Q: The target is a cAMP-binding protein from Rhodobacterales.

Target sequence: MLITFSAGDFVYKAQDKPDGAFLIHTGVVEVLSNTGFLLGTLNKGEIFGEIGELLSERRSVSARAKTNCTLMHIEAITLEKKLDECDAALKGILRSLALRLQSADRNYEELWNELQIYKSIKPND

Starting minibinder: MSKKERVKKQKRKVAKRIKKKLEEFAELMPSEELLEVIENMDEMTPDEFVESTIKALKKFRPFSI

Predicted complex (target, then binder):
């Protein structure tokens, strides 16, 4: 199920109810925090949107096409079926990794926010 | 307290928060550049530390989710 997006289109926005994940067939996708901070980019062959399915949470980030993109939509029921095929230990590992990635993204944005605060400190004579 | 002294105090406070945040981030996402900044940060002025941190973060590209 290939879906096309034009550069600048949002694939989904932060706080959207997750509806599966996406695999990038062509193009580049940007990942943005809920405040619009660029967290990174994803390229051909990468999957995104899976974290909300793993953690049963709304989208924590926005995904926006940087270029024209062709994405494969992986439906939520398909992801649930594949996760049900994993043993409990493997599901636990996947959940643990997802939580650590969320923490890393939050820490990165907070670090950049503090750097901006520092750079804004000016002498007032 | 002079305005110049107030600015220096503010910078030290913010730099202290940045040092803590950098250490937390580097535990999650280590890199040679980030670890080098952490290793040397107590020998730097706040301005030097912040600039070194920015340079290291620009070379590091965090995960996308």
């Amino acid at each position: 199920m290939l879906i096309t997006f034009s550069a600048g289109d949002f694939v989904y926005k932060a706080q959207d109810k997750p509806d599966g994940a996406f695999l990038i067939h062509t193009g580049v996708v940007e990942v943005l925090s809920n405040t619009g901070f660029l967290l990174g980019t994803l390229n051909k062959g990468e999957i995104f949107g899976e974290i909300g399915e793993l953690l049963s949470e709304r989208r924590s980030v926005s995904a926006r096409a940087k270029t024209n993109c062709t994405l494969m939509h992986i439906e939520a029921i398909t992801l649930e079926k594949k996760l049900d095929e994993c043993d409990a230990a493997l599901k636990g590992i996947l959940r643990s990794l997802a939580l650590r990635l969320q923490s890393a993204d939050r820490n990165y944005e907070e670090l950049w926010n503090e750097l901006q605060i520092y750079k804004s400190i000016k002498p007032n004579d | 307290m002079s305005k110049k002294e107030r600015v220096k105090k503010q910078k030290r406070k913010v730099a202290k928060r940045i040092k803590k945040k950098l250490e937390e981030f580097a535990e999650l996402m280590p890199s040679e550049e980030l670890l080098e900044v952490i290793e040397n940060m107590d020998e730097m002025t706040p301005d030097e530390f912040v600039e070194s941190t920015i340079k290291a973060l620009k070379k590091f590209r965090p995960f996308s989710i």

All structures and effects on binding here are a model's predictions, plausible guesses rather than measurements.

What comes of editing the binder's alanine 15 to valine, glutamate 24 to lysine, aspartate 47 to glutamate and isoleucine 65 to valine?

A: Predicted binding is unchanged, so the starting design stays. Val15 and Lys24 make fuller contact with the target's Tyr118 and Asn107, but Glu47 loses a backbone hydrogen bond to Tyr118. At the binder's tip, Val65 leaves the target's Ile51 and Leu101 for Val31, Leu42 and Phe48. Gains and losses may cancel.

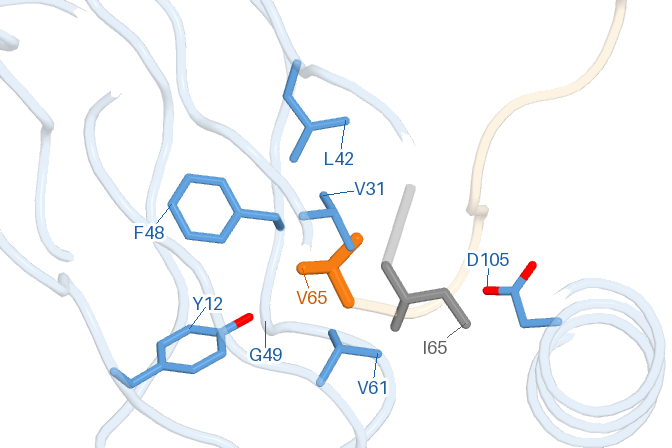
Isoleucine 65 to valine near target Val31, Leu42 and Phe48, with the old side chain gray, the new orange and target residues blue. In every panel, a dashed line is a polar contact in that particular model; the text counts only contacts that most of the models share.

Q: What about lysine 3 to glutamate, glutamate 27 to arginine, arginine 61 to glutamine and isoleucine 65 to alanine?

A: This variant ranks higher and becomes the best design so far, carrying all four edits forward. Unlike the arginine, Gln61 engages the target, meeting Gly40 and hydrogen bonding to Thr41's backbone. Ala65 settles against target Val31 and Phe48, Glu3 shifts from Asp125 to Asn124, and position 27 stays unengaged. The binder's tail may fit better, though no edit is isolated.

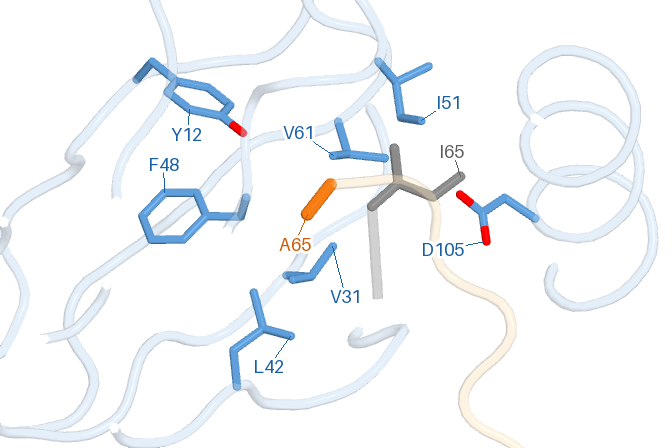
Isoleucine 65 to alanine, with target Val31, Phe48 and Ile51.

Q: And valine 14 to glutamine with glutamate 24 to leucine, both in the first helix?

A: The ranking holds level, and neither is kept. Gln14 preserves valine's contacts with target Ile117, Tyr118 and Ile121 and adds hydrogen bonding to Glu114, while Leu24 still only grazes Asn107. Small packing losses nearby may offset the new bonding.

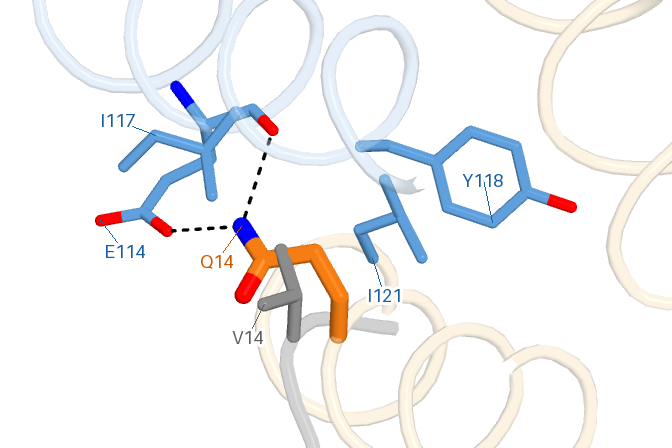
Valine 14 to glutamine, with target Glu114, Ile117, Tyr118 and Ile121.

Q: How about lysine 11 to leucine, arginine 17 to asparagine, valine 50 to phenylalanine and phenylalanine 63 to asparagine?

A: That is a poorer predicted binder, and it is dropped. Asn17 loses the salt bridge to target Glu114, and Asn63 gives up the ring's packing against Val31, Leu39 and Leu42. Leu11 and Phe50 newly reach target Lys122 and Lys119, but the first helix loosens from Ile121. Any of these losses could contribute.

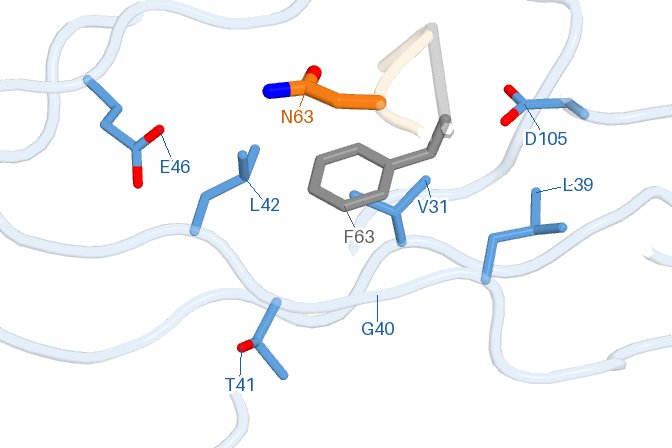
Phenylalanine 63 to asparagine, with target Val31, Leu39 and Leu42.

Q: What of arginine 17 to histidine, proline 46 to isoleucine, proline 62 to arginine and phenylalanine 63 to tyrosine?

A: Predicted binding is about the same, so nothing carries over. His17 also loses the bridge to target Glu114, but Arg62 forms one with Asp105, to which Tyr63 hydrogen bonds. Ile46 contacts target Tyr118 as proline does. One charge pair may compensate for another.

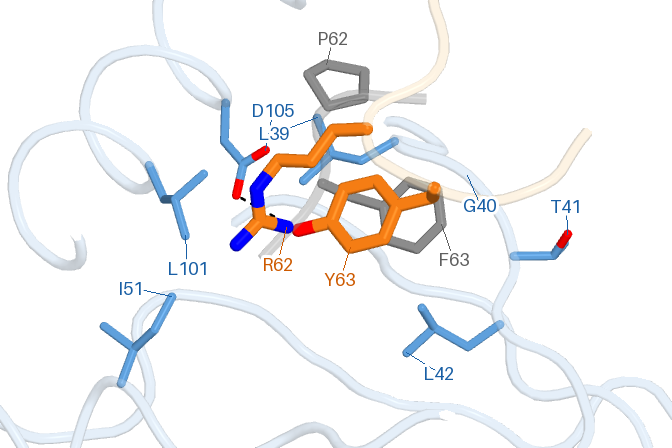
Phenylalanine 63 to tyrosine and proline 62 to arginine near target Leu101 and Asp105, with the old binder overlaid on the new pose.

Q: And isoleucine 18 to histidine with methionine 29 to valine?

A: Predicted binding is sharply reduced, and both are discarded. Ile18 lies against target Glu114 and Leu115, whereas His18 sits between Leu111 and Leu115, plausibly an awkward place for a polar ring. The shorter Val29 hardly reaches target Ala104. Either could be responsible.

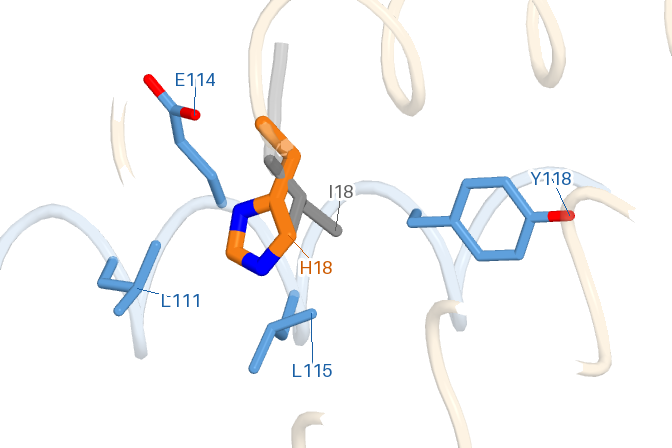
Isoleucine 18 to histidine, with target Leu111, Glu114 and Leu115.

Q: How do lysine 11 to phenylalanine and proline 62 to tryptophan fare?

A: They rank far lower and are left behind. Both rings keep the old contacts and add more, Phe11 with target Pro123 and Trp62 with Ala104. The binder's Val7, Lys21 and Leu28 each lose some packing, hinting at a shifted helix, but the contacts do not explain so large a drop.

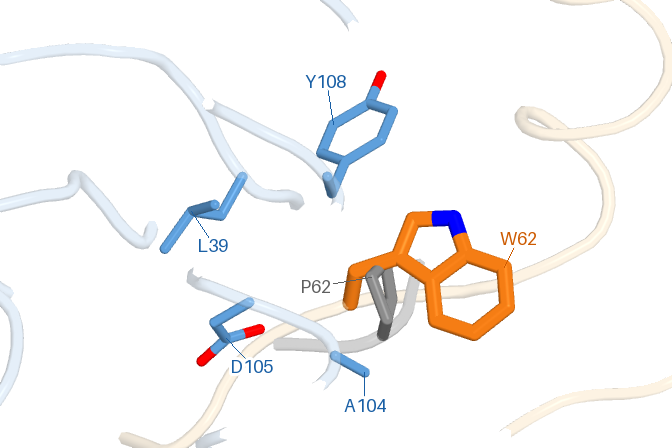
Proline 62 to tryptophan, with target Ala104, Asp105 and Tyr108.

Q: What happens with proline 62 to glutamine and serine 64 to asparagine, in the tail?

A: Predicted binding hardly moves, and the best design so far stands. Gln62 lets go of target Tyr108, and Asn64 lacks serine's hydrogen bonds to Ser60 and Asp105. These tail contacts appear dispensable.

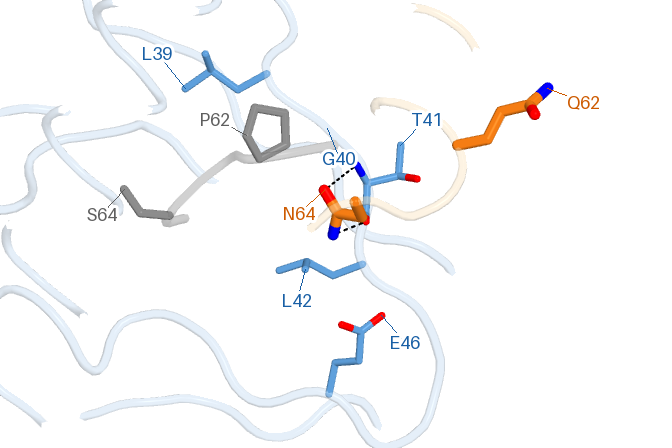
Serine 64 to asparagine and proline 62 to glutamine near target Leu39 and Thr41, with the old binder overlaid on the new pose.

Q: And phenylalanine 60 to valine, glutamine 61 to arginine, phenylalanine 63 to isoleucine and serine 64 to alanine?

A: The variant ranks about level and is not adopted. Val60 and Arg61 disengage, Ala64 loses serine's hydrogen bonds, and Ile63 moves from the target's strands to Ala104, Asp105 and Tyr108 on its helix. The tail seems to tolerate several arrangements.

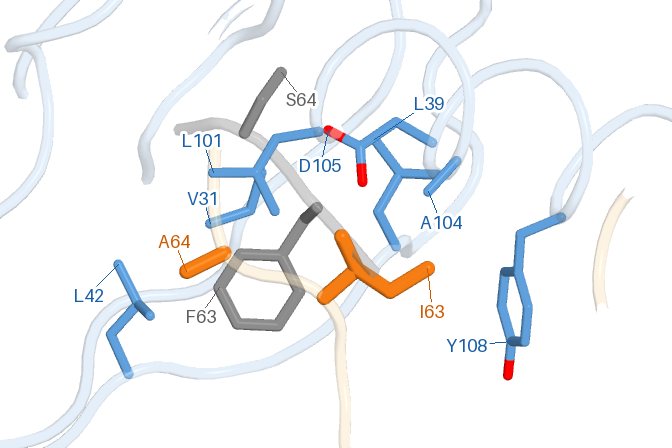
Phenylalanine 63 to isoleucine and serine 64 to alanine, with target Leu42, Asp105 and Tyr108.

Q: What about phenylalanine 25 to methionine and isoleucine 54 to leucine?

A: Predicted binding is unchanged, so neither stays. Met25 retains target Ala104, Asn107 and Tyr108 but not Leu111, while Leu54 in the third helix still meets Trp112 and Leu115. Position 25 apparently needs no aromatic ring.

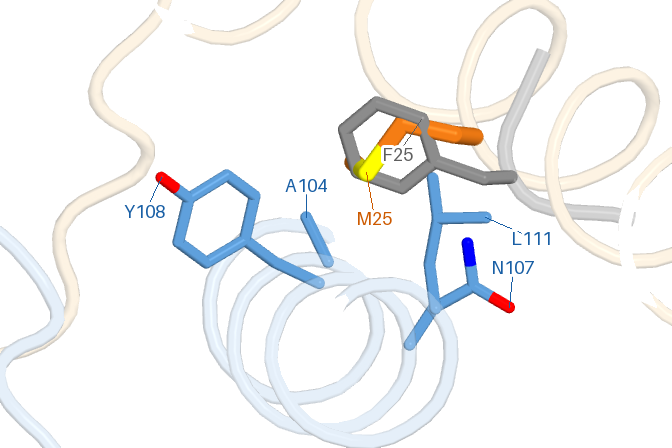
Phenylalanine 25 to methionine, with target Ala104, Asn107, Tyr108 and Leu111.

Q: And glutamate 24 to serine with phenylalanine 25 to isoleucine?

A: The pair is predicted to destabilize the complex and is set aside. Ser24 brushes target Asn107 much as glutamate does, but Ile25 loses Ala104 and Tyr108, keeping Asn107 and Leu111. Branching close to the backbone may limit its reach, though serine could share the blame.

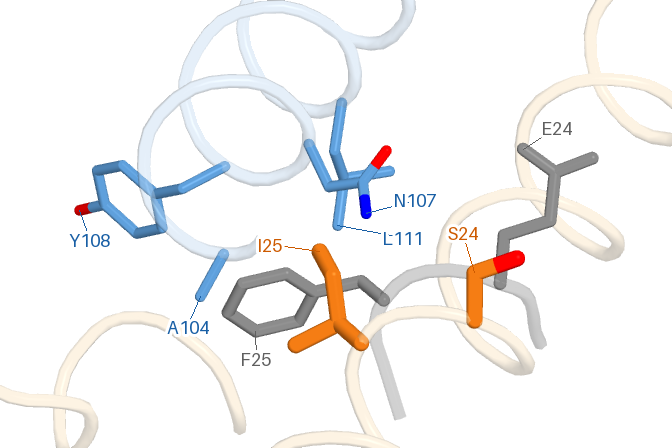
Phenylalanine 25 to isoleucine and glutamate 24 to serine, with target Ala104, Asn107 and Tyr108.

Q: How about valine 7 to threonine, phenylalanine 63 to tyrosine, serine 64 to aspartate and alanine 65 to aspartate?

A: The ranking is essentially steady, and none is retained. Tyr63 hydrogen bonds to target Asp105 and adds Leu101, but both aspartates largely leave the target, and Thr7 loosens from Ile121 and Pro123. These effects may balance.

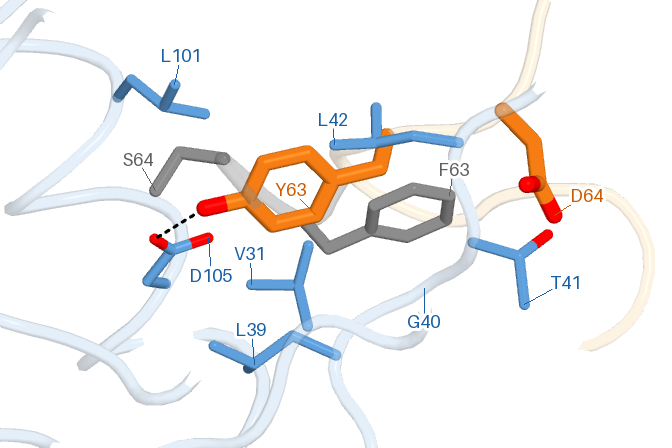
Phenylalanine 63 to tyrosine and serine 64 to aspartate near target Thr41 and Asp105, with the old binder overlaid on the new pose.

Q: What follows from valine 14 to tyrosine, leucine 22 to phenylalanine, phenylalanine 25 to histidine and proline 62 to aspartate?

A: Predicted binding is reduced, so all are dropped. Tyr14 loses target Tyr118, His25 holds only Tyr108, and Asp62 leaves Tyr108, while Phe22 still meets Leu111. Thinner packing along the target's helix is a plausible cause.

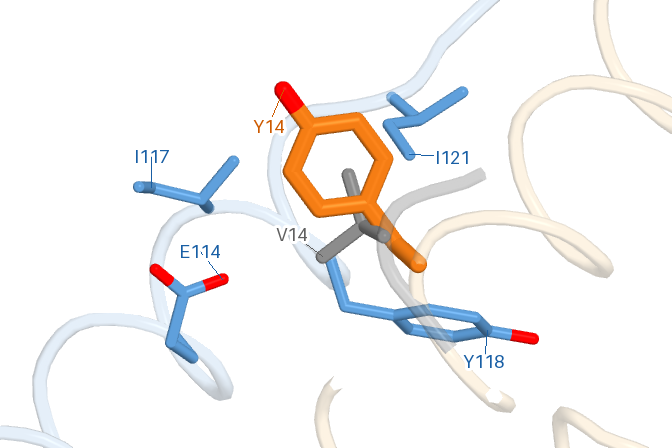
Valine 14 to tyrosine, with target Ile117, Tyr118 and Ile121.

Q: And alanine 15 to glutamate, phenylalanine 25 to leucine, glutamate 51 to asparagine and proline 62 to tryptophan?

A: This is a comparable predicted binder and is not kept. Leu25 preserves target Ala104, Asn107 and Tyr108, Asn51 gains a hydrogen bond to Lys119, and Glu15 remains marginal. Trp62 trades target Tyr108 for Leu101. Since it is tolerated here, the earlier steep drop may reflect Phe11 or that pairing.

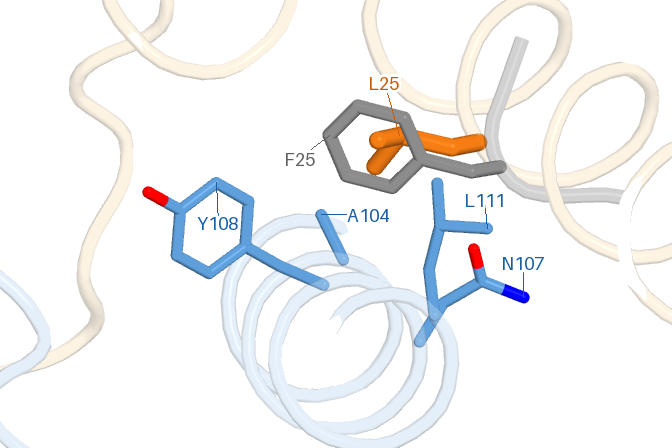
Phenylalanine 25 to leucine, with target Ala104, Asn107 and Tyr108.

Q: What of glutamate 36 to phenylalanine and phenylalanine 63 to isoleucine?

A: Predicted binding stays much the same, and neither goes forward. Position 36, in the second helix, remains off the interface. Ile63 keeps a backbone hydrogen bond to target Asp105 but sheds the strand contacts, so losing those alone probably does not explain the Asn63 variant's decline.

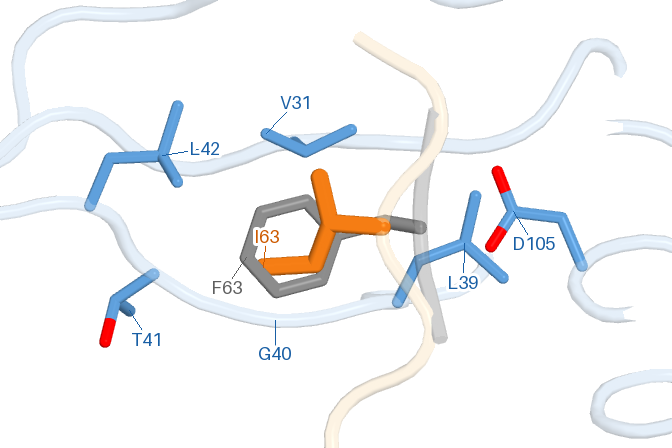
Phenylalanine 63 to isoleucine, with target Val31, Leu42 and Asp105.

Q: And phenylalanine 25 to glutamine with phenylalanine 63 to tyrosine?

A: Together they are predicted to stabilize the complex, and both are kept. Gln25 replaces much of the ring's packing with hydrogen bonds to target Asn107 and the backbone of Ala104 and Tyr108. Tyr63 keeps its strand contacts, hydrogen bonds to Asp105 and pairs backbones with Leu39 and Thr41. Earlier Tyr63 variants rank level, which suggests a role for Gln25, but neither edit is isolated.

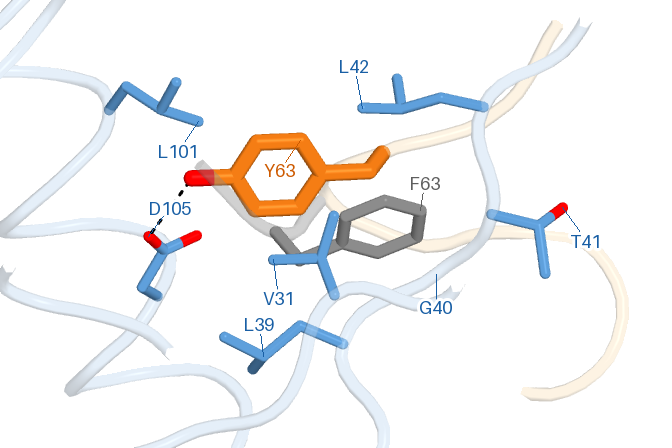
Phenylalanine 63 to tyrosine near target Leu39, Thr41 and Asp105, with the old binder overlaid on the new pose.

Q: Which design is best overall?

A: That variant, which ranks far higher than the start and has a confidently predicted interface. It carries Glu3, Gln25, Arg27, Gln61, Tyr63 and Ala65.

Final sequence: MSEKERVKKQKRKVAKRIKKKLEEQARLMPSEELLEVIENMDEMTPDEFVESTIKALKKFQPYSA

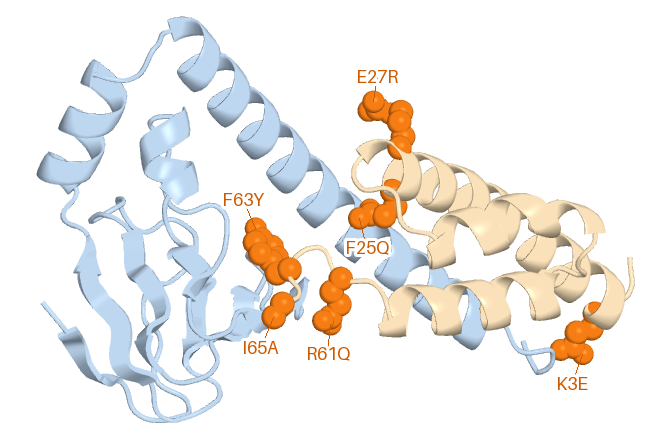
The whole final complex, with the target pale blue, the binder pale orange and side chains that differ from the start as orange spheres.

Q: What does this target want from a binder?

A: The predictions favor nonpolar packing along the target's helix from Ala104 to Ile121, supplied by the binder's Val14, Ile18, Val50, Ile54 and Leu57. Alongside, binder Arg17 and Lys21 pair with target Glu114 and Glu110, and binder Asp47 hydrogen bonds to Tyr118. Position 25 seems to need a side chain reaching target Ala104, Asn107 and Tyr108, with glutamine in the top design. The tail is forgiving, though Tyr63 usefully spans the target's strands and Asp105.

The predictions most disfavor His18 with Val29, and Phe11 with Trp62. Isoleucine or histidine at 25, tyrosine at 14 and asparagine at 17 or 63 also call for caution, though each appears only alongside other edits.